Fitting an antibody to a RelE/ParE family toxin

A histidine sits midway along a helix at this binding site, where it can offer a partner both a ring to lean on and a hydrogen bond. It belongs to a type II toxin-antitoxin system RelE/ParE family toxin from Aequorivita, possibly just one domain of it. All structures here are models, and every effect on binding comes from computation rather than experiment.

The target: MDFNLEFSREADIEFNTIDCFFCAIGVGARFHKDFHLQMMRIQSNPFQFQVRYGDIRIVHLKDFKYSIHYNVVNETITVLRILNQHQSY

The starting antibody Fv: VH: EVQLVESGGGLVQPGRSLRLSCAASGFMFSFFAMHWVRQAPGKGLEWVSGINAFGDDTDYADSVKGRFTISRDNAKNSLYLQMNSLRAEDTALYYCAKDKKVSPNIPYKFDYWGQGTLVTVSS VL: DIQMTQSPSSLSASVGDRVTITCRASQSISKNLNWFQHKPGKAPKLLIYGASSLQSGVPSRFSGSGSGTDFTLTISSLQPEDFATYYCQQDYENSPPTFGQGTKLEIK

Co-folded model of the target and the binder:
């Protein structure tokens, strides 16, 4: 079963802001590939990461200090936030 | 909502070139492979070309290999098809299509399509 | 390349009918088969992926089955908006994607 994948407006803005920053300092391609890898893991089995708060699950990027916050409702994965690992949530 | 809007079609003579564009919105374009699929008059659907999310892997149907070049600009949410050495059999409605799954490869699952842009190759 | 053959090429049916369309691959493609609906002047629409999975927003009267070489699309109770051309498409690894020739479903 494949899950539908959506981004919240906040996550869309956050991704584009972070990507723009990393592109400007020459590591945009690496950031994009790291993010993409974590999205593949989520898509493959969205339940493999335990719920951390509310109904939200968290996946950390491998080489960058950012985390993907998402939930699963029915057959839809929603990326809710993309936050620096030191941010409160 | 996912939207894909093709442009750049028209009437051209055999042997000439044409460049198609597809403007994408409503989804994170840079995460998905993208495709061109065509339909000749009175015929079925034919996959033409695909490109992975990163733009560093491409694939082509044998009938267009060496003549067509797919590319993408993730900063502009745009997909392109450069069509060189056009032939009468390239006459078709050309669709831009989104791949369904996030993948580093090209999965070939076309979940959203545009309305197409018409290319007519005629003397 | 993997050839996809649909049957029938066309059929006429009435609203409320159960309709079955088949698709055969020239070699085993496991469950790597997708179904599309295409109406004139509209974009093609994904109905079924992975042989049997229903795409989001597609009515439950559509279903898919099969594995290997033989696949079926079923519409359990035909509606007026279902008159269209239907295509199967394989996405088997290491093969370029190919479509069946289409099945035109018309009002009887």
């Amino acid at each position: 079963m494949d899950f539908n994948l959506e981004f919240s407006r906040e996550a869309d803005i956050e991704f584009n802001t972070i990507d723009c920053f990393f592109c400007a300092i020459g590591v945009g391609a690496r950031f994009h590939k790291d993010f993409h890898l974590q999205m593949m893991r989520i898509q493959s089995n969205p339940f493999q990461f335990q719920v951390r708060y509310g109904d939200i699950r968290i996946v950390h990027l491998k080489d960058f200090k950012y985390s993907i916050h998402y939930n699963v409702v029915n057959e839809t994965i929603t990326v809710l936030r993309i936050l620096n690992q030191h941010q409160s949530y | 909502e996912v939207q894909l809007v093709e442009s750049g079609g028209g009437l051209v003579q055999p042997g000439r070139s044409l460049r198609l564009s597809c403007a994408a919105s409503g989804f994170m374009f840079s995460f998905f492979a993208m495709h061109w699929v065509r339909q000749a008059p009175g015929k079925g659907l034919e996959w033409v070309s695909g490109i992975n999310a990163f733009g560093d892997d491409t694939d082509y149907a044998d009938s267009v290999k060496g003549r067509f070049t797919i590319s993408r600009d993730n900063a502009k949410n745009s997909l392109y098809l450069q069509m060189n050495s056009l032939r009468a059999e390239d006459t078709a409605l050309y669709y831009c299509a989104k791949d369904k799954k996030v993948s580093p490869n090209i999965p070939y699952k076309f979940d959203y399509w545009g309305q197409g842009t018409l290319v007519t190759v005629s003397s | 390349d993997i050839q996809m053959t649909q049957s029938p090429s066309s059929l006429s049916a009435s609203v409320g009918d159960r309709v079955t369309i088949t698709c055969r691959a020239s070699q085993s493609i496991s469950k790597n088969l997708n179904w599309f609906q295409h109406k004139p002047g509209k974009a093609p629409k994904l109905l079924i992926y992975g042989a049997s999975s229903l795409q989001s927003g597609v009515p439950s009267r559509f279903s898919g089955s099969g594995s290997g070489t033989d696949f079926t699309l079923t519409i359990s109770s035909l509606q007026p908006e279902d008159f269209a051309t239907y295509y199967c498409q394989q996405d088997y690894e290491n093969s370029p994607p190919t479509f069946g020739q289409g099945t035109k479903l018309e009002i009887k």

Numbering runs sequentially along each chain. Antibody residues are marked heavy or light, and all others belong to the target. The histidine is H36, which heavy CDR-H1, CDR-H2 and CDR-H3 all reach. Each variant is built on the running best and compared with it.

Problem: Heavy S30, in CDR-H1, makes a backbone hydrogen bond to H32. What does heavy S30D do?

Solution: Predicted binding is reduced, and the model cannot place the complex with confidence. The new carboxylate may be repelled by nearby D19.

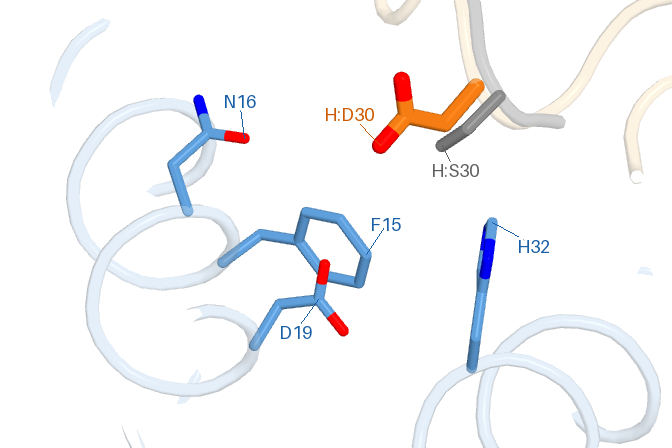
Heavy S30D near F15, D19 and H32, with the old side chain gray, the new one orange and target residues blue. Here and below, any dashes link polar atoms that lie close in one sampled model; the text counts only contacts that most of the models share.

Problem: Heavy F54, in CDR-H2, lies against H32, K33 and H36. How does heavy F54Q fare alongside heavy S30Q, at the position bonded to H32?

Solution: The pair underperforms badly in silico and yields no reliable pose. Losing the aromatic ring is a plausible cause, though the two effects cannot be separated.

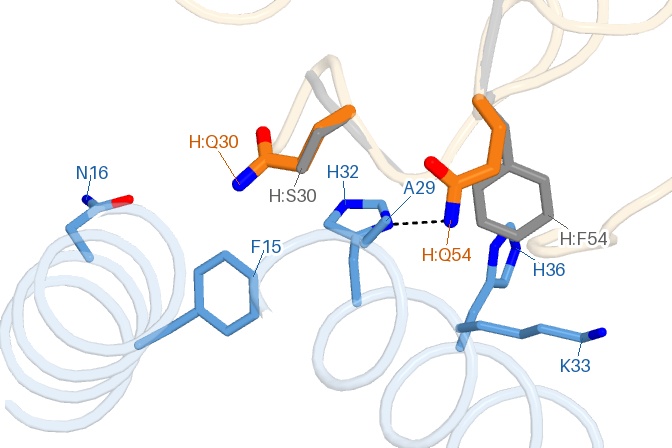
Heavy F54Q and heavy S30Q with F15, H32, K33 and H36.

Problem: Heavy F31, in CDR-H1, nestles among F7, F15, H32, F35 and H36, and its backbone bonds to H36. What follows from heavy F31L?

Solution: Predicted binding is improved, making this the running best. Leucine keeps F7, F35 and both interactions with H36, gives up F15 and H32, and reaches M39. Heavy M28 trades D12 for F35, heavy V102 gains M39 and M40, and heavy K101 leaves Q43. A smaller, branched side chain may let both loops settle better onto this hydrophobic patch.

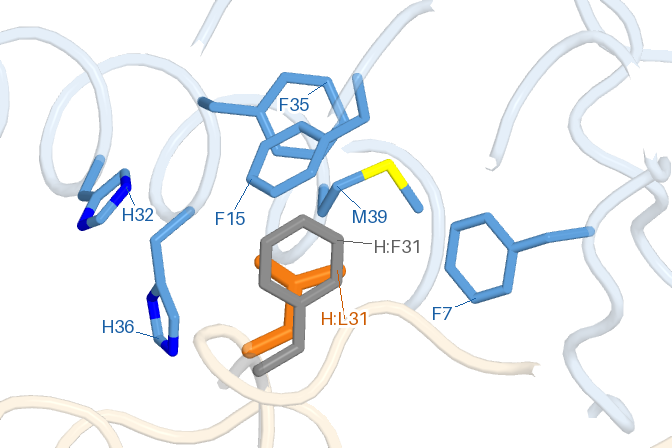
Heavy F31L among F7, F15, H32, F35, H36 and M39.

Problem: Heavy V102, in CDR-H3, contacts H36, M39, M40 and Q43, with a backbone bond to Q43. Light Q55, in CDR-L2, only grazes N4. What about heavy V102N with light Q55L?

Solution: Predicted binding falls sharply, and the pose is uncertain. A polar amide probably suits the methionines poorly, although the light substitution may contribute.

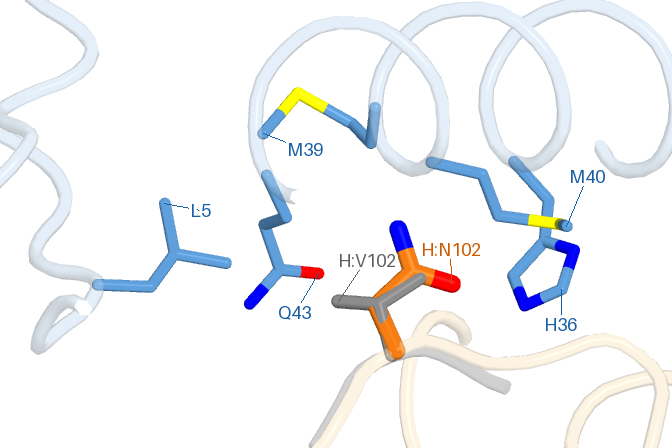
Heavy V102N beside H36, M39, M40 and Q43.

Problem: Heavy L31 now rests against F7, F35, H36 and M39. What happens with heavy L31G?

Solution: This variant greatly underperforms in silico, with no dependable pose. Glycine presumably leaves the pocket empty and loosens the loop.

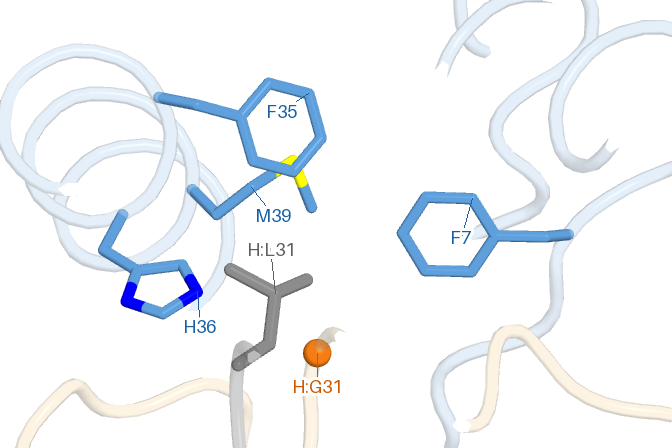
Heavy L31G with F7, F35, H36 and M39.

Problem: In the running best, heavy F54 leans on K33 and H36. How does heavy F54D compare?

Solution: Predicted binding is reduced. Aspartate only brushes K33, forming no salt bridge, and heavy V102 loses its packing against Q43. An opposite charge nearby seems a poor exchange for a broad nonpolar surface.

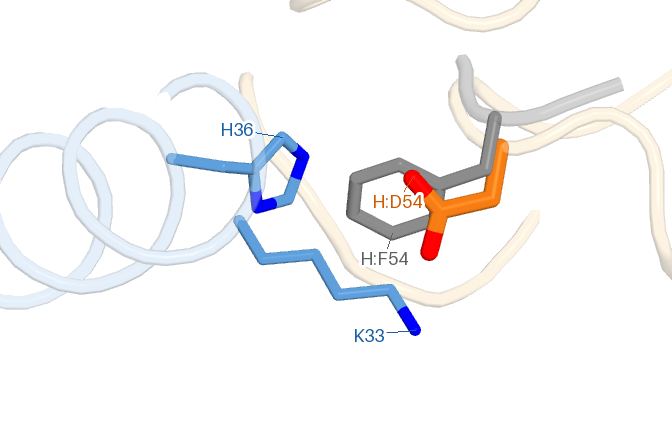
Heavy F54D beside K33 and H36.

Problem: Heavy K109, in CDR-H3, has no lasting contact with the target. What is the effect of heavy K109E?

Solution: Predicted binding is essentially unchanged, so lysine stays. Glutamate finds no partner either, which probably explains why reversing the charge matters so little.

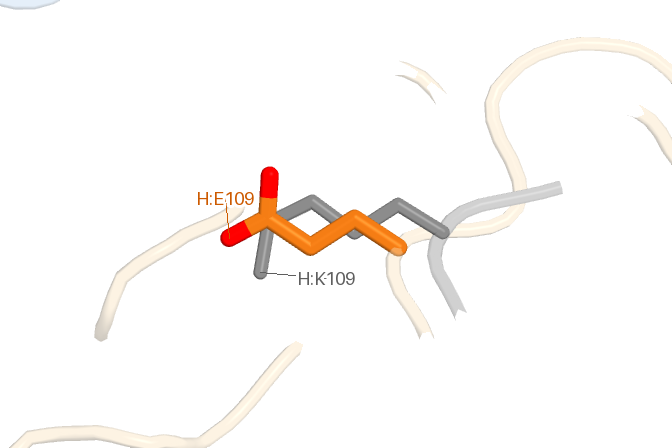
Heavy K109E, with no target residue close enough to draw.

Problem: Heavy L31 occupies the pocket by F7 and F35, and heavy S103, in CDR-H3, bonds to H36 through its backbone. What do heavy L31Y and heavy S103G do together?

Solution: They underperform by a wide margin in silico. Tyrosine keeps leucine's packing partners and adds L5, glycine keeps the H36 bond, and heavy V102 loses M39. These contacts do little to explain so large a drop. A buried hydroxyl or a floppier CDR-H3 could be responsible.

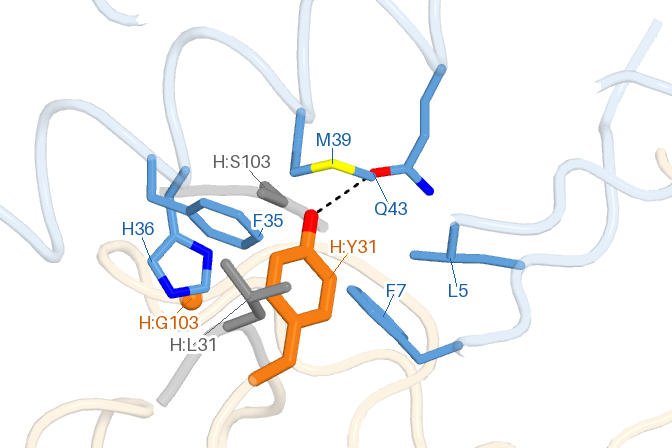
Heavy L31Y and heavy S103G with L5, F7, F35, H36 and M39.

Problem: Heavy V102 sits against H36, M39, M40 and Q43, while light S53, in CDR-L2, just skims D2. What comes of heavy V102T with light S53D?

Solution: Predicted binding is much reduced. The pose shifts: threonine has only a hydrogen bond to Q43, the aspartate has no steady partner, and heavy L31 loses M39 and its H36 bond. Threonine is shaped like valine, so polarity is a suspect, but so is an acid placed near D2.

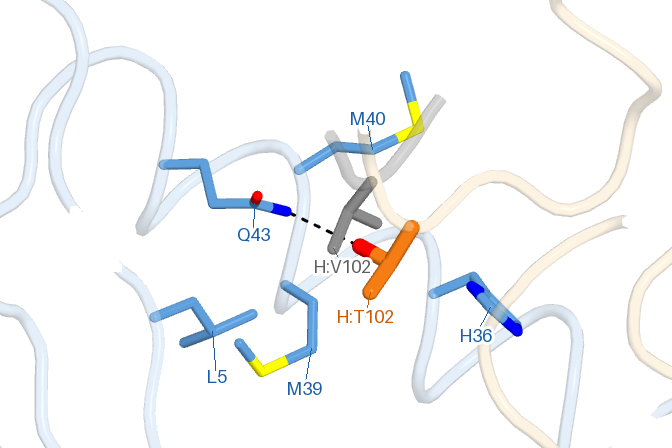
Heavy V102T with H36, M39, M40 and Q43.

Problem: How does the pocket around heavy L31, lined by F7, F35, H36 and M39, respond to heavy L31W?

Solution: The variant heavily underperforms in silico, and no trustworthy pose emerges. The indole is probably too large. Taken with phenylalanine, glycine and tyrosine, it suggests a preference for a medium aliphatic side chain.

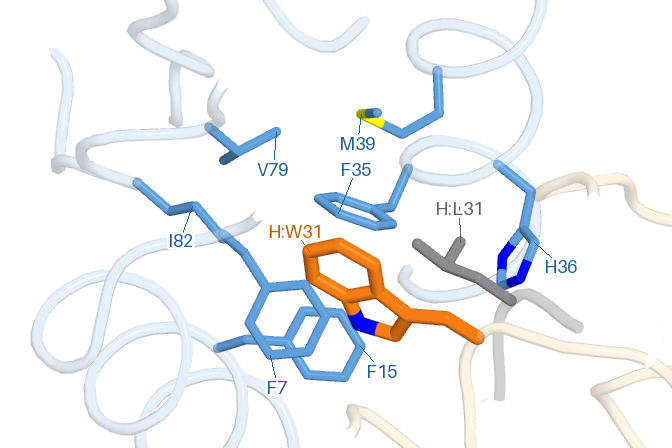
Heavy L31W among F7, F15, F35, H36 and M39.

Problem: Heavy F27, in CDR-H1, is only marginally in touch with D12, and light S56, in CDR-L2, rests on N4. What do heavy F27Y and light S56Y bring?

Solution: The pair outperforms in silico, and both substitutions are carried forward. Heavy Y27 makes no persistent contact, while light Y56 lies against N4. Its ring may cover that strand more fully, but this variant alone cannot assign the credit.

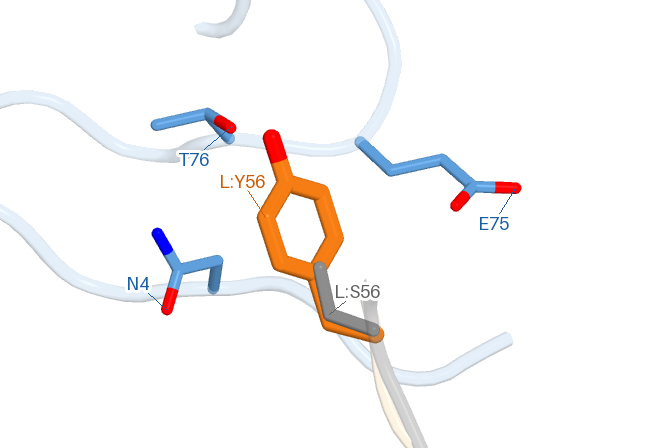
Light S56Y near N4, E75 and T76, with the old binder laid onto the new pose.

Problem: Heavy M28, in CDR-H1, touches F7, F15 and F35, and heavy F54 covers H32, K33 and H36. What is the result of heavy M28Y with heavy F54E?

Solution: Predicted binding drops steeply, leaving the pose unresolved. A rigid tyrosine may fit the phenylalanines less well than flexible methionine, and glutamate removes the ring from heavy position 54. Either could account for it.

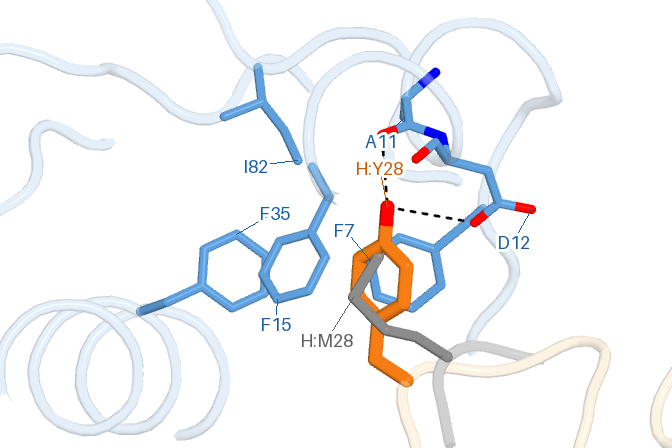
Heavy M28Y amid F7, D12, F15 and F35.

Problem: Heavy F54 meets H32, K33 and H36, and heavy S103 bonds to H36. What if heavy F54E is paired with heavy S103N?

Solution: A large reduction in binding is predicted. Glutamate scarcely reaches H32, and asparagine grazes H36 and M40 without the backbone bond. Heavy D56 also loses its salt bridge to K33. The causes are entangled, but every variant with a polar residue at heavy position 54 has fared poorly.

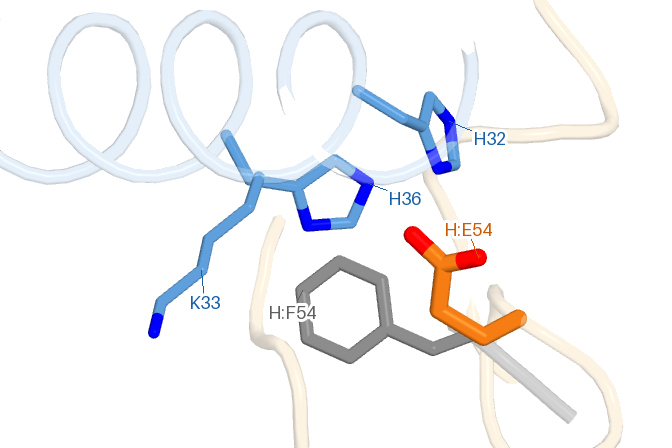
Heavy F54E with H32, K33 and H36.

Problem: Light Y56 lies on N4. What does the reversion light Y56S do while heavy Y27 remains?

Solution: It underperforms in silico, so tyrosine stays. Serine makes only glancing contact with N4 and E6. Heavy K100 gains a bond to N4, but heavy S30 and heavy F54 lose H32, and the K33 salt bridge breaks. This isolates a contribution from light Y56, which may steady the whole pose.

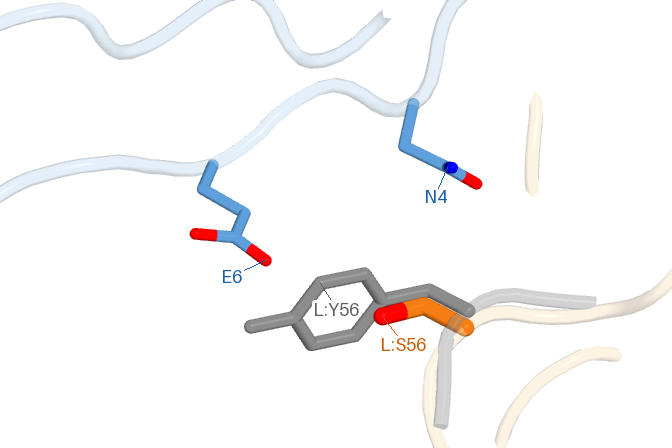
Light Y56S near N4 and E6, with the old binder laid onto the new pose.

Problem: Heavy S30 still makes just its backbone bond to H32. What about heavy S30K?

Solution: Predicted binding is improved, and this becomes the running best. Lysine preserves the bond, lays its chain against F15 and H32, and forms a salt bridge with D19. Charge complementarity would explain both this gain and the loss with aspartate. Length alone may not suffice, though glutamine was only tried in a pair.

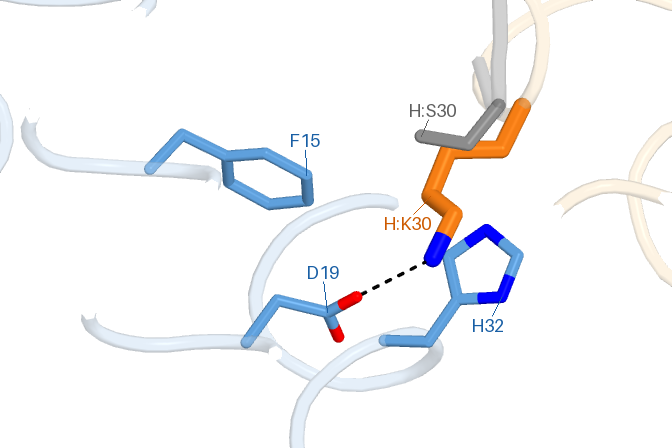
Heavy S30K with F15, D19 and H32.

Problem: Light Y49, a framework residue, presses against D2 and hydrogen bonds to its backbone. What does light Y49F change?

Solution: The variant performs about equally in silico and is not kept. The ring still contacts D2, suggesting that the lost hydrogen bond adds little.

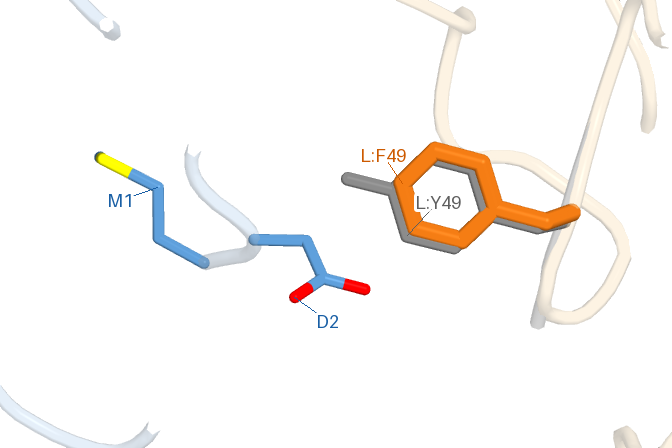
Light Y49F beside M1 and D2.

Problem: Heavy S103 holds H36 through a backbone bond. How does heavy S103T fare?

Solution: Predicted binding stays about level, and serine is retained. The bond survives, and the added methyl apparently finds nothing useful to do.

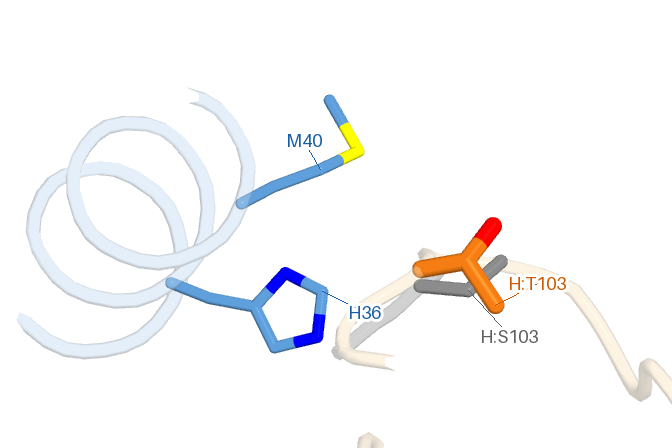
Heavy S103T near H36 and M40.

The best design overall carries heavy F27Y, heavy S30K, heavy F31L and light S56Y. It far outperforms the start in silico, with a confidently modelled interface.

The final sequence: VH: EVQLVESGGGLVQPGRSLRLSCAASGYMFKLFAMHWVRQAPGKGLEWVSGINAFGDDTDYADSVKGRFTISRDNAKNSLYLQMNSLRAEDTALYYCAKDKKVSPNIPYKFDYWGQGTLVTVSS VL: DIQMTQSPSSLSASVGDRVTITCRASQSISKNLNWFQHKPGKAPKLLIYGASSLQYGVPSRFSGSGSGTDFTLTISSLQPEDFATYYCQQDYENSPPTFGQGTKLEIK

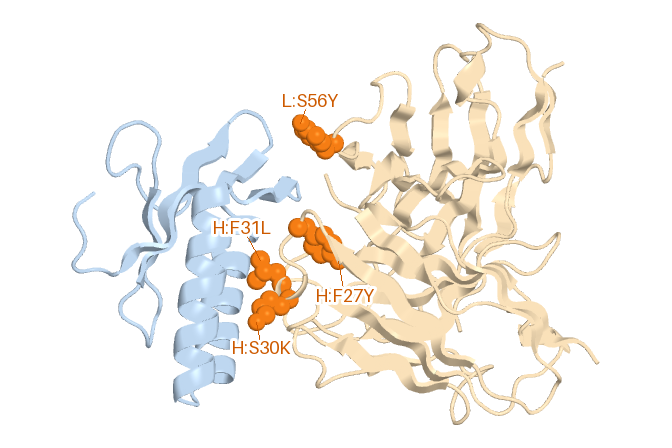
The whole final complex, with the target pale blue, the binder pale orange and side chains that differ from the start as orange spheres.

The predictions favor a snug hydrophobic core around H36. Leucine at heavy position 31 fits against F7, F35 and M39, and phenylalanine at heavy position 54 covers H32, K33 and H36. Heavy M28 and heavy V102 also look worth keeping, though they were only replaced in paired substitutions. Backbone bonds from heavy positions 30, 31, 102 and 103 hold H32, H36 and Q43, with serine or threonine serving at the last. Around the edge, the models favor lysine at heavy position 30 for D19, tyrosine at light position 56 for N4 and a ring at light position 49 for D2, while heavy D56 pairs with K33.

The same predictions argue against emptying or overfilling the pocket at heavy position 31, placing an acid at heavy position 30 and, more tentatively where substitutions came in pairs, putting polar side chains at heavy positions 54 and 102.